How does a small protein grip a surface where greasy side chains sit right beside histidines, amides and charges? It has to cover the nonpolar parts without stranding polar groups away from water. That was the problem posed by the ascorbate-specific PTS system EIIA component from Gammaproteobacteria.

Here is the target sequence: MITEKHVALNIATDSPQDAICQVGQLMVNNGLVEPSYIEGMLHIYEEFGPYWVLTHGLAMPHARPEDGAIESGFVIMTLEQPLNFGHEEHDPVSIVIGMSATDQNKHIENIQQLTQVLNNKQKINMIMQAKEYPEVIEIMNR

And here is the starting design, a minibinder of 65 residues: MSEEERELVRRLKEIIAENDPQARELVEKLPDSDIASLISFALYLEEEVREEALEIARKIIKLRQ

A model of the two together, with the target as the first chain:
Amino acid sequence: MITEKHVALNIATDSPQDAICQVGQLMVNNGLVEPSYIEGMLHIYEEFGPYWVLTHGLAMPHARPEDGAIESGFVIMTLEQPLNFGHEEHDPVSIVIGMSATDQNKHIENIQQLTQVLNNKQKINMIMQAKEYPEVIEIMNR
Amino acid sequence: MSEEERELVRRLKEIIAENDPQARELVEKLPDSDIASLISFALYLEEEVREEALEIARKIIKLRQ
């Protein structure tokens, strides 16, 4: 279940790497990952580029479980200014969802929970415009 | 999409489905254009199989550039 601790709104960032570091720190602060997981996410971005910019304004960075996954879950960060991750079709990004899972099954559970949002352009737009964490929680639970 | 790219996507889907049975139905239903989801599943495979899957993903990315 997502709570206020898992949501950070209107975060100032000036690069994809900074956004990854900030969402990763939110994950660390919530006990989802070790700090080394941040380096894992940066490595995946460097190697594979912006392919995890999945749709209209949304990025979902994650790393391998052995990079430092502690618990399964995700955090939601929205950006004060939209950011270009380098994706030709889905930039700019305004929503960054950091994901952690300890194994294959937990990873699929995260994806299943997020599917209603990922497949719903209206929910994505509502999250982009949210000003307070209860708005995000309500959208995610509907 | 080229035939080479389509074959690489098929191989990547097969590797994931064979090594992550819970993912089989999800992967089989993914559009061939959704390389991001395939990379996401590949990251959770066992190390030796994962490296094979990620190498295929690198080839697909090169073909799309």

All the structures and binding effects that follow came from computation, not experiment.

The binder's third helix lay across the site, with its Ile39 against target Phe48 and Tyr51, its Ser40 hydrogen bonded to target His62 and His107, and its Tyr44 among target Pro65, Ala101, Asp103, Gln104 and His107. The fourth helix ran past target Phe48, and the loop between the first two helices met target Gln104. Each trial made substitutions in the best design so far.

Trial 1 combined Asn19Glu and Leu54Val, and predicted affinity was lower. In the first helix, Asn19 had formed a backbone hydrogen bond with target Gln104, whereas glutamate found no lasting partner. In the fourth, valine still touched target Phe48. Binder Ile35 and Ile61 also lost target Tyr51, suggesting a wider loosening.

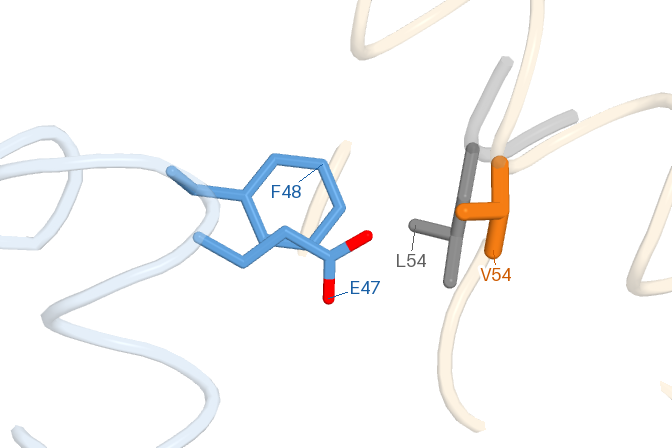
Leu54Val beside target Glu47 and Phe48, with the old side chain in gray, the new one in orange and target residues in blue. These views use one predicted model apiece and draw its polar contacts as dashes; the discussion ignores those that don't recur across predictions.

Trial 2, Ser40Pro with Tyr44Phe, was predicted to be severely damaging. The variant could not be placed reliably, so there were no new contacts to read. Proline lacks the hydroxyl that serine offered the target histidines and tends to disrupt helices, which makes it a plausible but unproven cause.

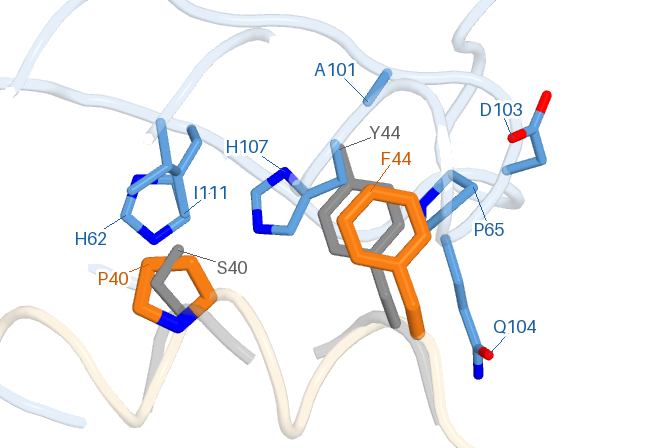
Ser40Pro and Tyr44Phe near target His62, Pro65, Gln104 and His107.

With Asp20Arg and Leu43Gln, trial 3 greatly underperformed in silico. Loop residue Asp20 had touched target Gln104, and Leu43, in the third helix, had rested against target Ile44 and Arg64. The new binding geometry was uncertain, though a polar amide may be a poor replacement for leucine there.

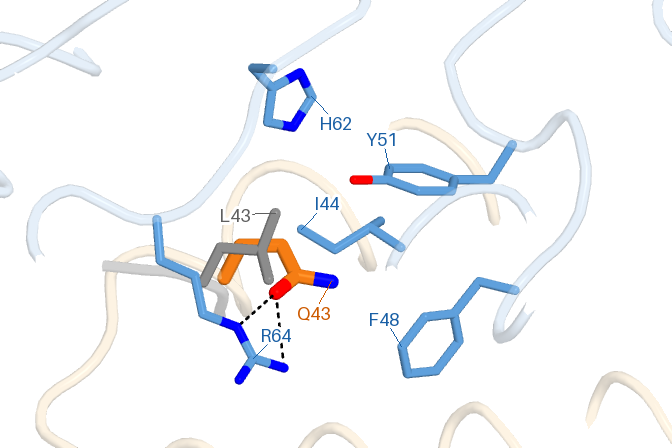
Leu43Gln with target Ile44, Phe48, Tyr51 and Arg64.

Ser40Ala and Ile61Val, in trial 4, were expected to hurt. Alanine removed the hydroxyl facing the target histidines, while valine shortened a fourth-helix side chain that had reached target Phe48 and Tyr51. No dependable arrangement emerged, and either loss could have mattered.

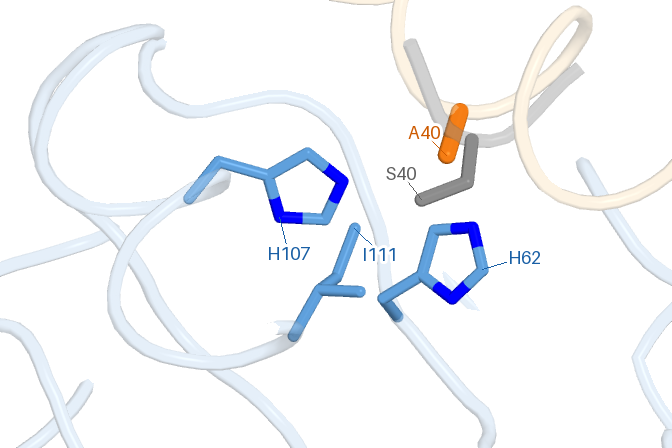
Ser40Ala beside target His62, His107 and Ile111.

Trial 5 paired Leu43Ile with Tyr44Phe and was predicted to bind far more weakly. Isoleucine moved a branch toward the backbone opposite target Ile44, and phenylalanine lacked the hydroxyl for tyrosine's hydrogen bond to the backbone of target Ala101. Without a trustworthy model of the complex, the contacts could not explain the drop.

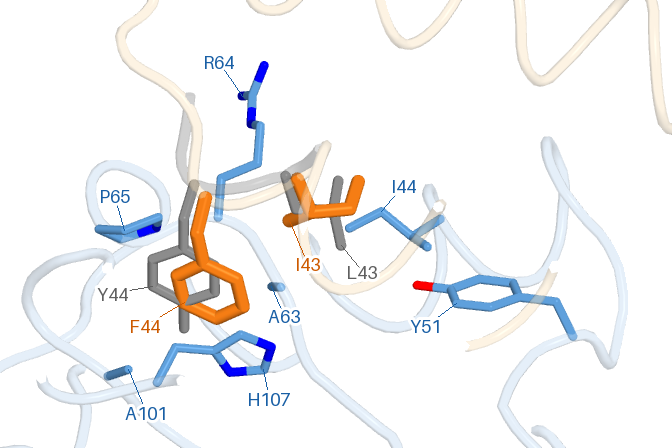
Leu43Ile and Tyr44Phe among target Ile44, Arg64, Pro65 and Ala101.

In trial 6, Phe41Trp and Leu54His made predicted affinity much lower. Phe41, in the third helix, had leaned on target Ile108 and Ile111, and binder Leu54 on target Phe48. Extra bulk at the first spot or polarity at the second may have spoiled the fit, but the variant's placement was too doubtful to tell.

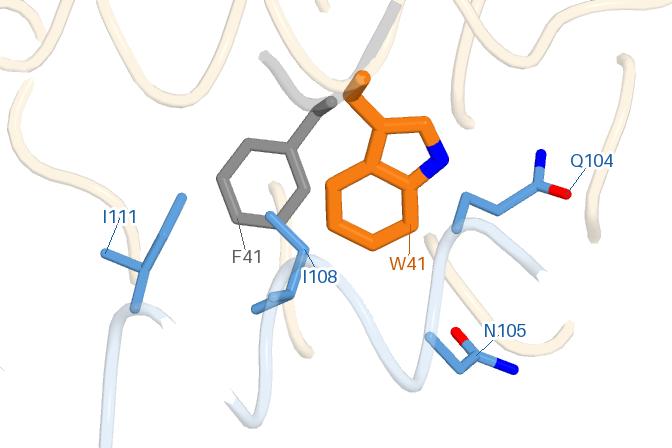
Phe41Trp near target Gln104, Asn105, Ile108 and Ile111.

Trial 7 introduced Gln22Asp and Tyr44Glu, and it underperformed in silico. In the second helix, Gln22 had lain against target Asn105, which aspartate only grazed. Glutamate kept tyrosine's contacts with target Ala101 and His107 but gave up Pro65, Asp103 and Gln104, probably because a slender acid cannot fill the space of a ring.

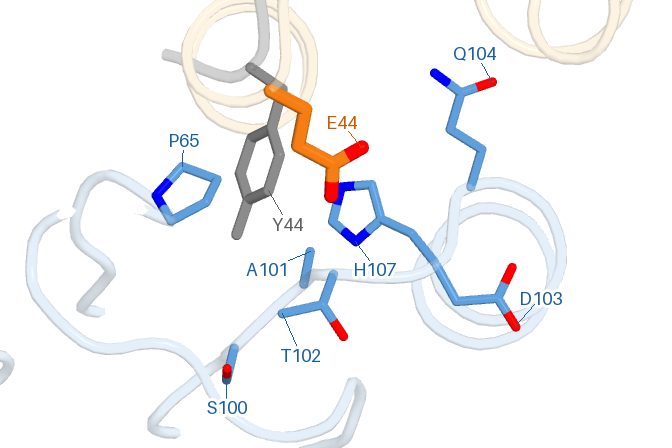
Tyr44Glu among target Pro65, Ala101, Asp103, Gln104 and His107.

Trial 8 introduced Asp20Phe and Tyr44Phe, and it was predicted to bind far more tightly. Phe20 kept the loop's contact with target Gln104 and added Ile108. Phe44 lost the hydrogen bond to target Ala101 but retained the ring's neighbors. Binder Gln22 gained a hydrogen bond to target Asn105, while binder Leu26 and Phe41 let go of Ile108.

Tyr44Phe had already appeared in two losing pairs, so its hydroxyl was evidently dispensable in at least one setting. A ring covering nonpolar Ile108 is an appealing explanation for the gain, but neither substitution was tested alone. Both were carried forward.

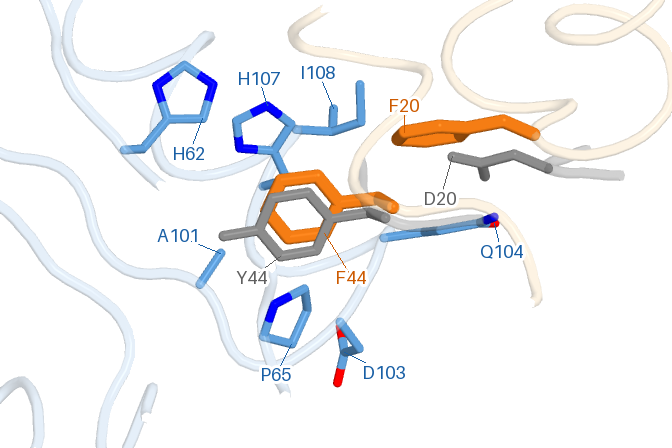
Asp20Phe and Tyr44Phe with target Pro65, Ala101, Gln104, His107 and Ile108.

Against this new best design so far, Phe20Leu and Leu54Asp were predicted to be damaging in trial 9. Leucine touched target Gln104 but no longer reached Ile108. Aspartate stayed against target Phe48 and formed a salt bridge with Arg64, yet it also sat near the like charge of Glu47, which may have offset that attraction.

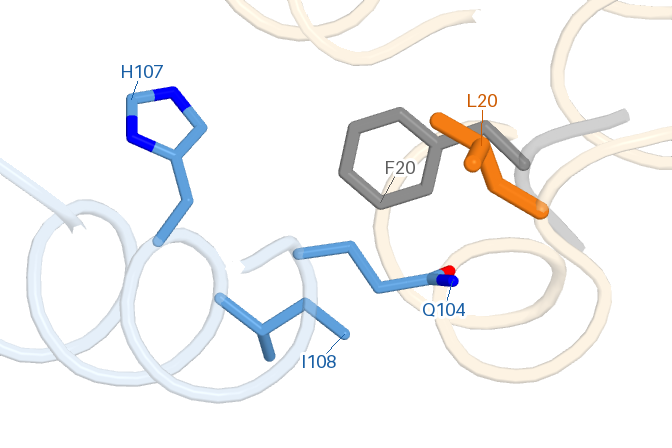
Phe20Leu beside target Gln104, His107 and Ile108.

For Gln22Arg and Ser40Phe, in trial 10, predicted affinity was far lower. Arginine preserved the hydrogen bond to target Asn105. Phe40 spread across target Tyr51, Trp52, Leu54, Met60, His62 and Met99, but serine's side-chain bonds to the histidines vanished, and binder Leu43 left target Ile44. The added nonpolar contact apparently did not repay what was displaced.

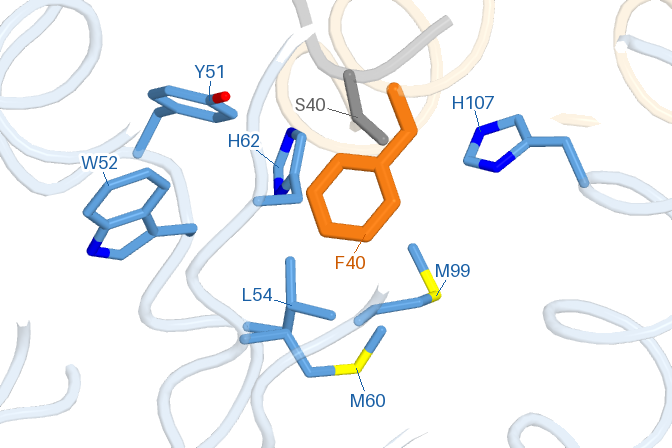
Ser40Phe among target Tyr51, Trp52, Met60, His62 and His107.

Trial 11, with Phe41Leu and Leu43Phe, was predicted to bind more weakly. Leu41 still met target Ile111, and Phe43 traded target Tyr51 for His62 and Pro65. Farther away, binder Asn19 and Gln22 lost their hydrogen bonds to the target, so redistributing bulk along the third helix may have shifted how the binder sat.

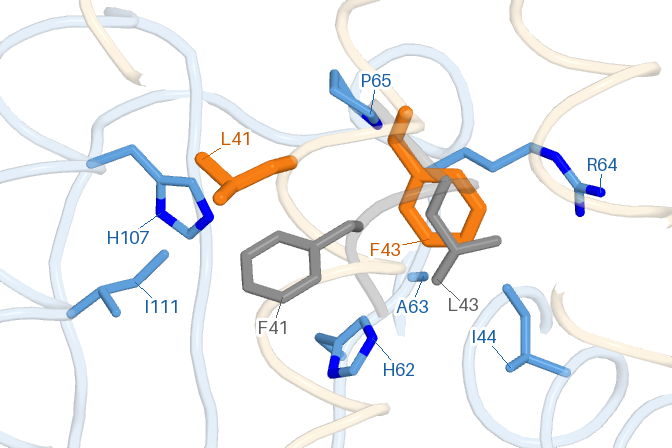
Phe41Leu and Leu43Phe near target Ile44, His62, Arg64 and Ile111.

Leu43Thr and Arg50Met came in trial 12 and were expected to hurt badly. Threonine made a backbone hydrogen bond with target Arg64 but lost leucine's close fit against Ile44, Tyr51, Ala63 and Arg64. In the fourth helix, methionine removed a like charge near target Arg64, along with the salt bridge to target Glu66. The losses presumably outweighed that relief.

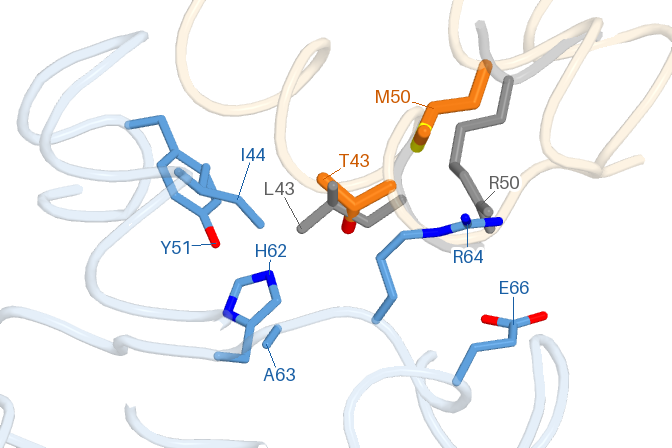
Leu43Thr and Arg50Met with target Ile44, Tyr51, Arg64 and Glu66.

The variant in trial 13 carried Phe20Ile and Ser40Asn, and it underperformed by a wide margin in silico. Its position on the target remained unresolved. Isoleucine removed the ring that had reached target Ile108, and asparagine, though polar, may have been too large to reproduce serine's bonds to the histidines.

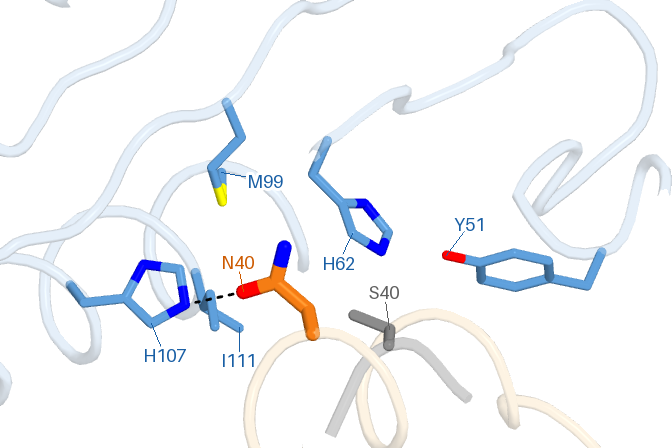
Ser40Asn near target Tyr51, His62, Met99 and His107.

In trial 14, Leu30Ala and Ala36Phe made predicted affinity higher. Loop position 30 had no persistent target contact before or after. In the third helix, Ala36 had touched only target Tyr51, whereas phenylalanine also reached target Trp52, Leu54, Met60 and His62. Binder Phe41 gained target His107 and Ile108 as well.

Phe36 covered much the same patch as Phe40 had in trial 10, but it left Ser40 bonded to the histidines. That seems the likeliest source of the gain, although an indirect effect of Leu30Ala cannot be excluded. Both substitutions entered the best design so far.

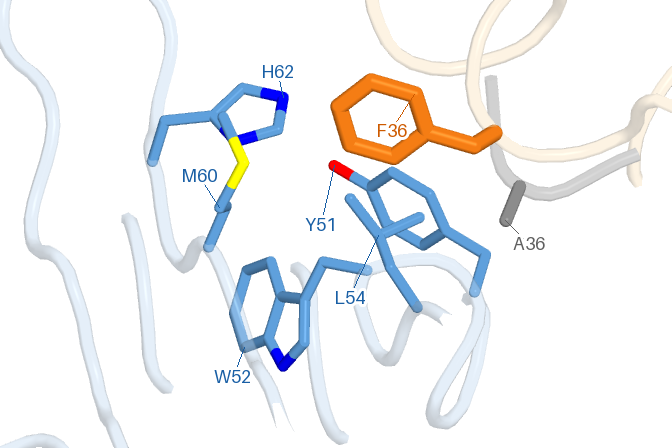
Ala36Phe among target Tyr51, Trp52, Leu54, Met60 and His62.

Trial 15 tested Phe44Ser with Arg58Phe, a pair predicted to be highly damaging. Serine kept the backbone hydrogen bond with target Gln104 but none of the ring's other contacts. In the fourth helix, Phe58 touched target Phe48 and Tyr51 at the price of arginine's salt bridge to Glu47. Both the vacated space and the missing charge may have contributed.

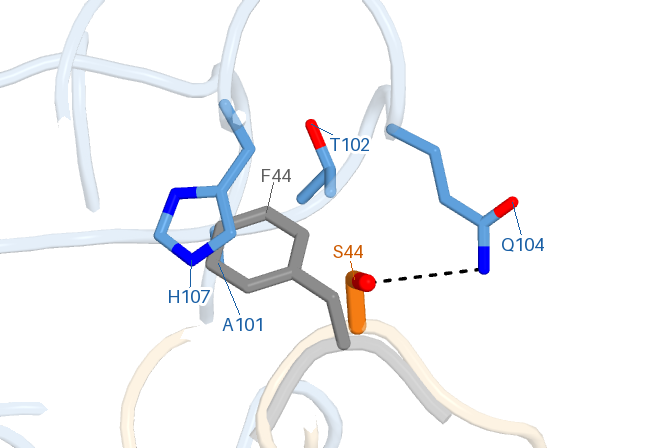
Phe44Ser near target Ala101, Gln104 and His107, with the old binder laid onto the new pose.

With Gln22Tyr and Phe36His, trial 16 was predicted to bind much more weakly. Gln22 had hydrogen bonded to target Asn105, and Phe36 had covered the patch around target Trp52 and Met60. Histidine is smaller and more polar, so it may suit that patch poorly, but no reliable complex was available to confirm this.

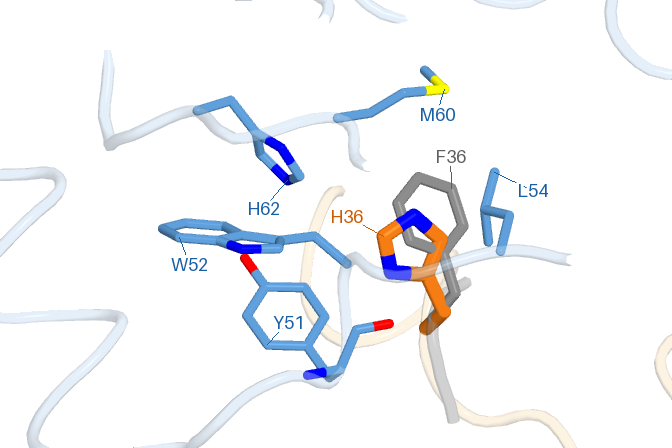
Phe36His near target Tyr51, Trp52 and Met60, with the variant laid onto the earlier design's pose.

Gln22Ile and Leu43Gly, in trial 17, sharply lowered predicted affinity. The binder settled in a different orientation, with position 22 moving from target Asn105 to Pro50 and His87. Gly43, now away from target Ile44 and Arg64, merely brushed Ile111, Thr115 and Asn119. Glycine may have both removed an anchor and loosened the helix.

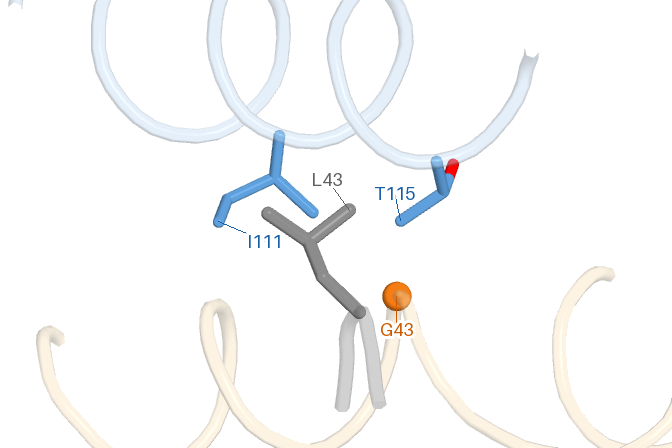
Leu43Gly near target Ile111 and Thr115, with the old binder laid onto the new pose.

Trial 18 combined Gln22Pro and Phe41Tyr, which were expected to hurt greatly. Proline stayed against target Asn105 without the hydrogen bond, and it may have strained the second helix. Tyrosine kept target Ile108 but lost His107 and Ile111, perhaps because its hydroxyl was hard to accommodate.

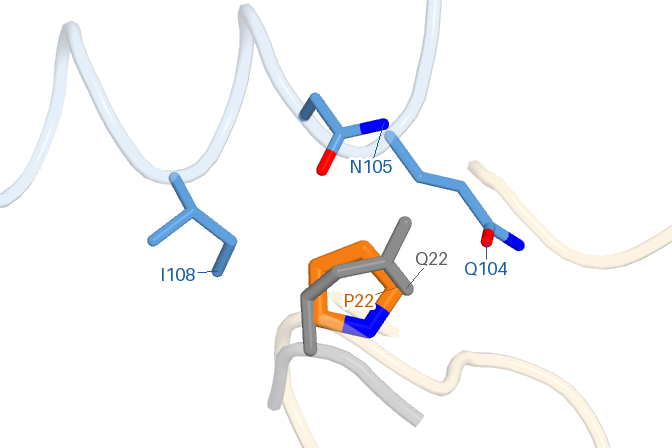
Gln22Pro beside target Gln104, Asn105 and Ile108.

The best design overall was therefore that of trial 14, carrying Asp20Phe, Leu30Ala, Ala36Phe and Tyr44Phe. It far outperformed the starting design in silico, and its interface was predicted with confidence.

Here is its sequence: MSEEERELVRRLKEIIAENFPQARELVEKAPDSDIFSLISFALFLEEEVREEALEIARKIIKLRQ

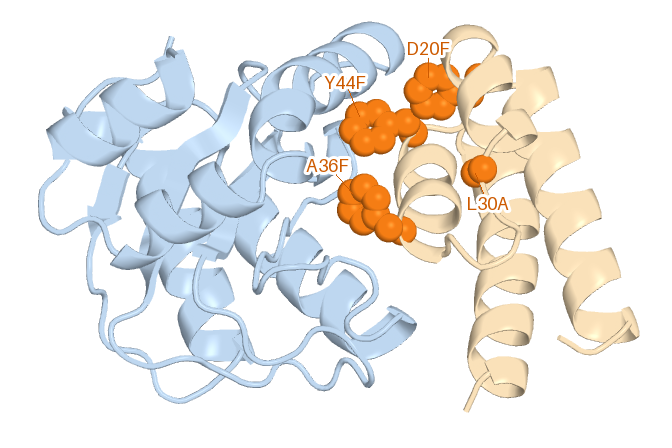
The whole final complex, with the target in pale blue, the binder in pale orange and the side chains that differ from the start as orange spheres.

So what does this target want from a binder? Because substitutions came in pairs, the answer for any one position is an inference. The predictions favored phenylalanine at binder position 20 against target Gln104 and Ile108, at 36 on the patch around target Tyr51, Trp52 and Met60, and at 44 between target Pro65 and His107. Amid those rings they favored a small hydroxyl, Ser40, bonded to target His62 and His107.

Around that center, the preferred binder kept Phe41 against target Ile108 and Ile111, Leu43 against target Ile44, and nonpolar side chains at 39, 54 and 61 around target Phe48. Its polar groups had partners too: Gln22 with target Asn105, Arg50 with target Glu66, and Arg58 with target Glu47.

The predictions disfavored every variant that replaced binder Gln22, Ser40, Phe41 or Leu43, even conservatively. They also went against removing the favored rings, putting proline or glycine in the contacting helices, bringing an acid near target Glu47, and giving up salt bridges. Above all, they favored adding nonpolar contact from positions that left the central hydrogen bonds intact.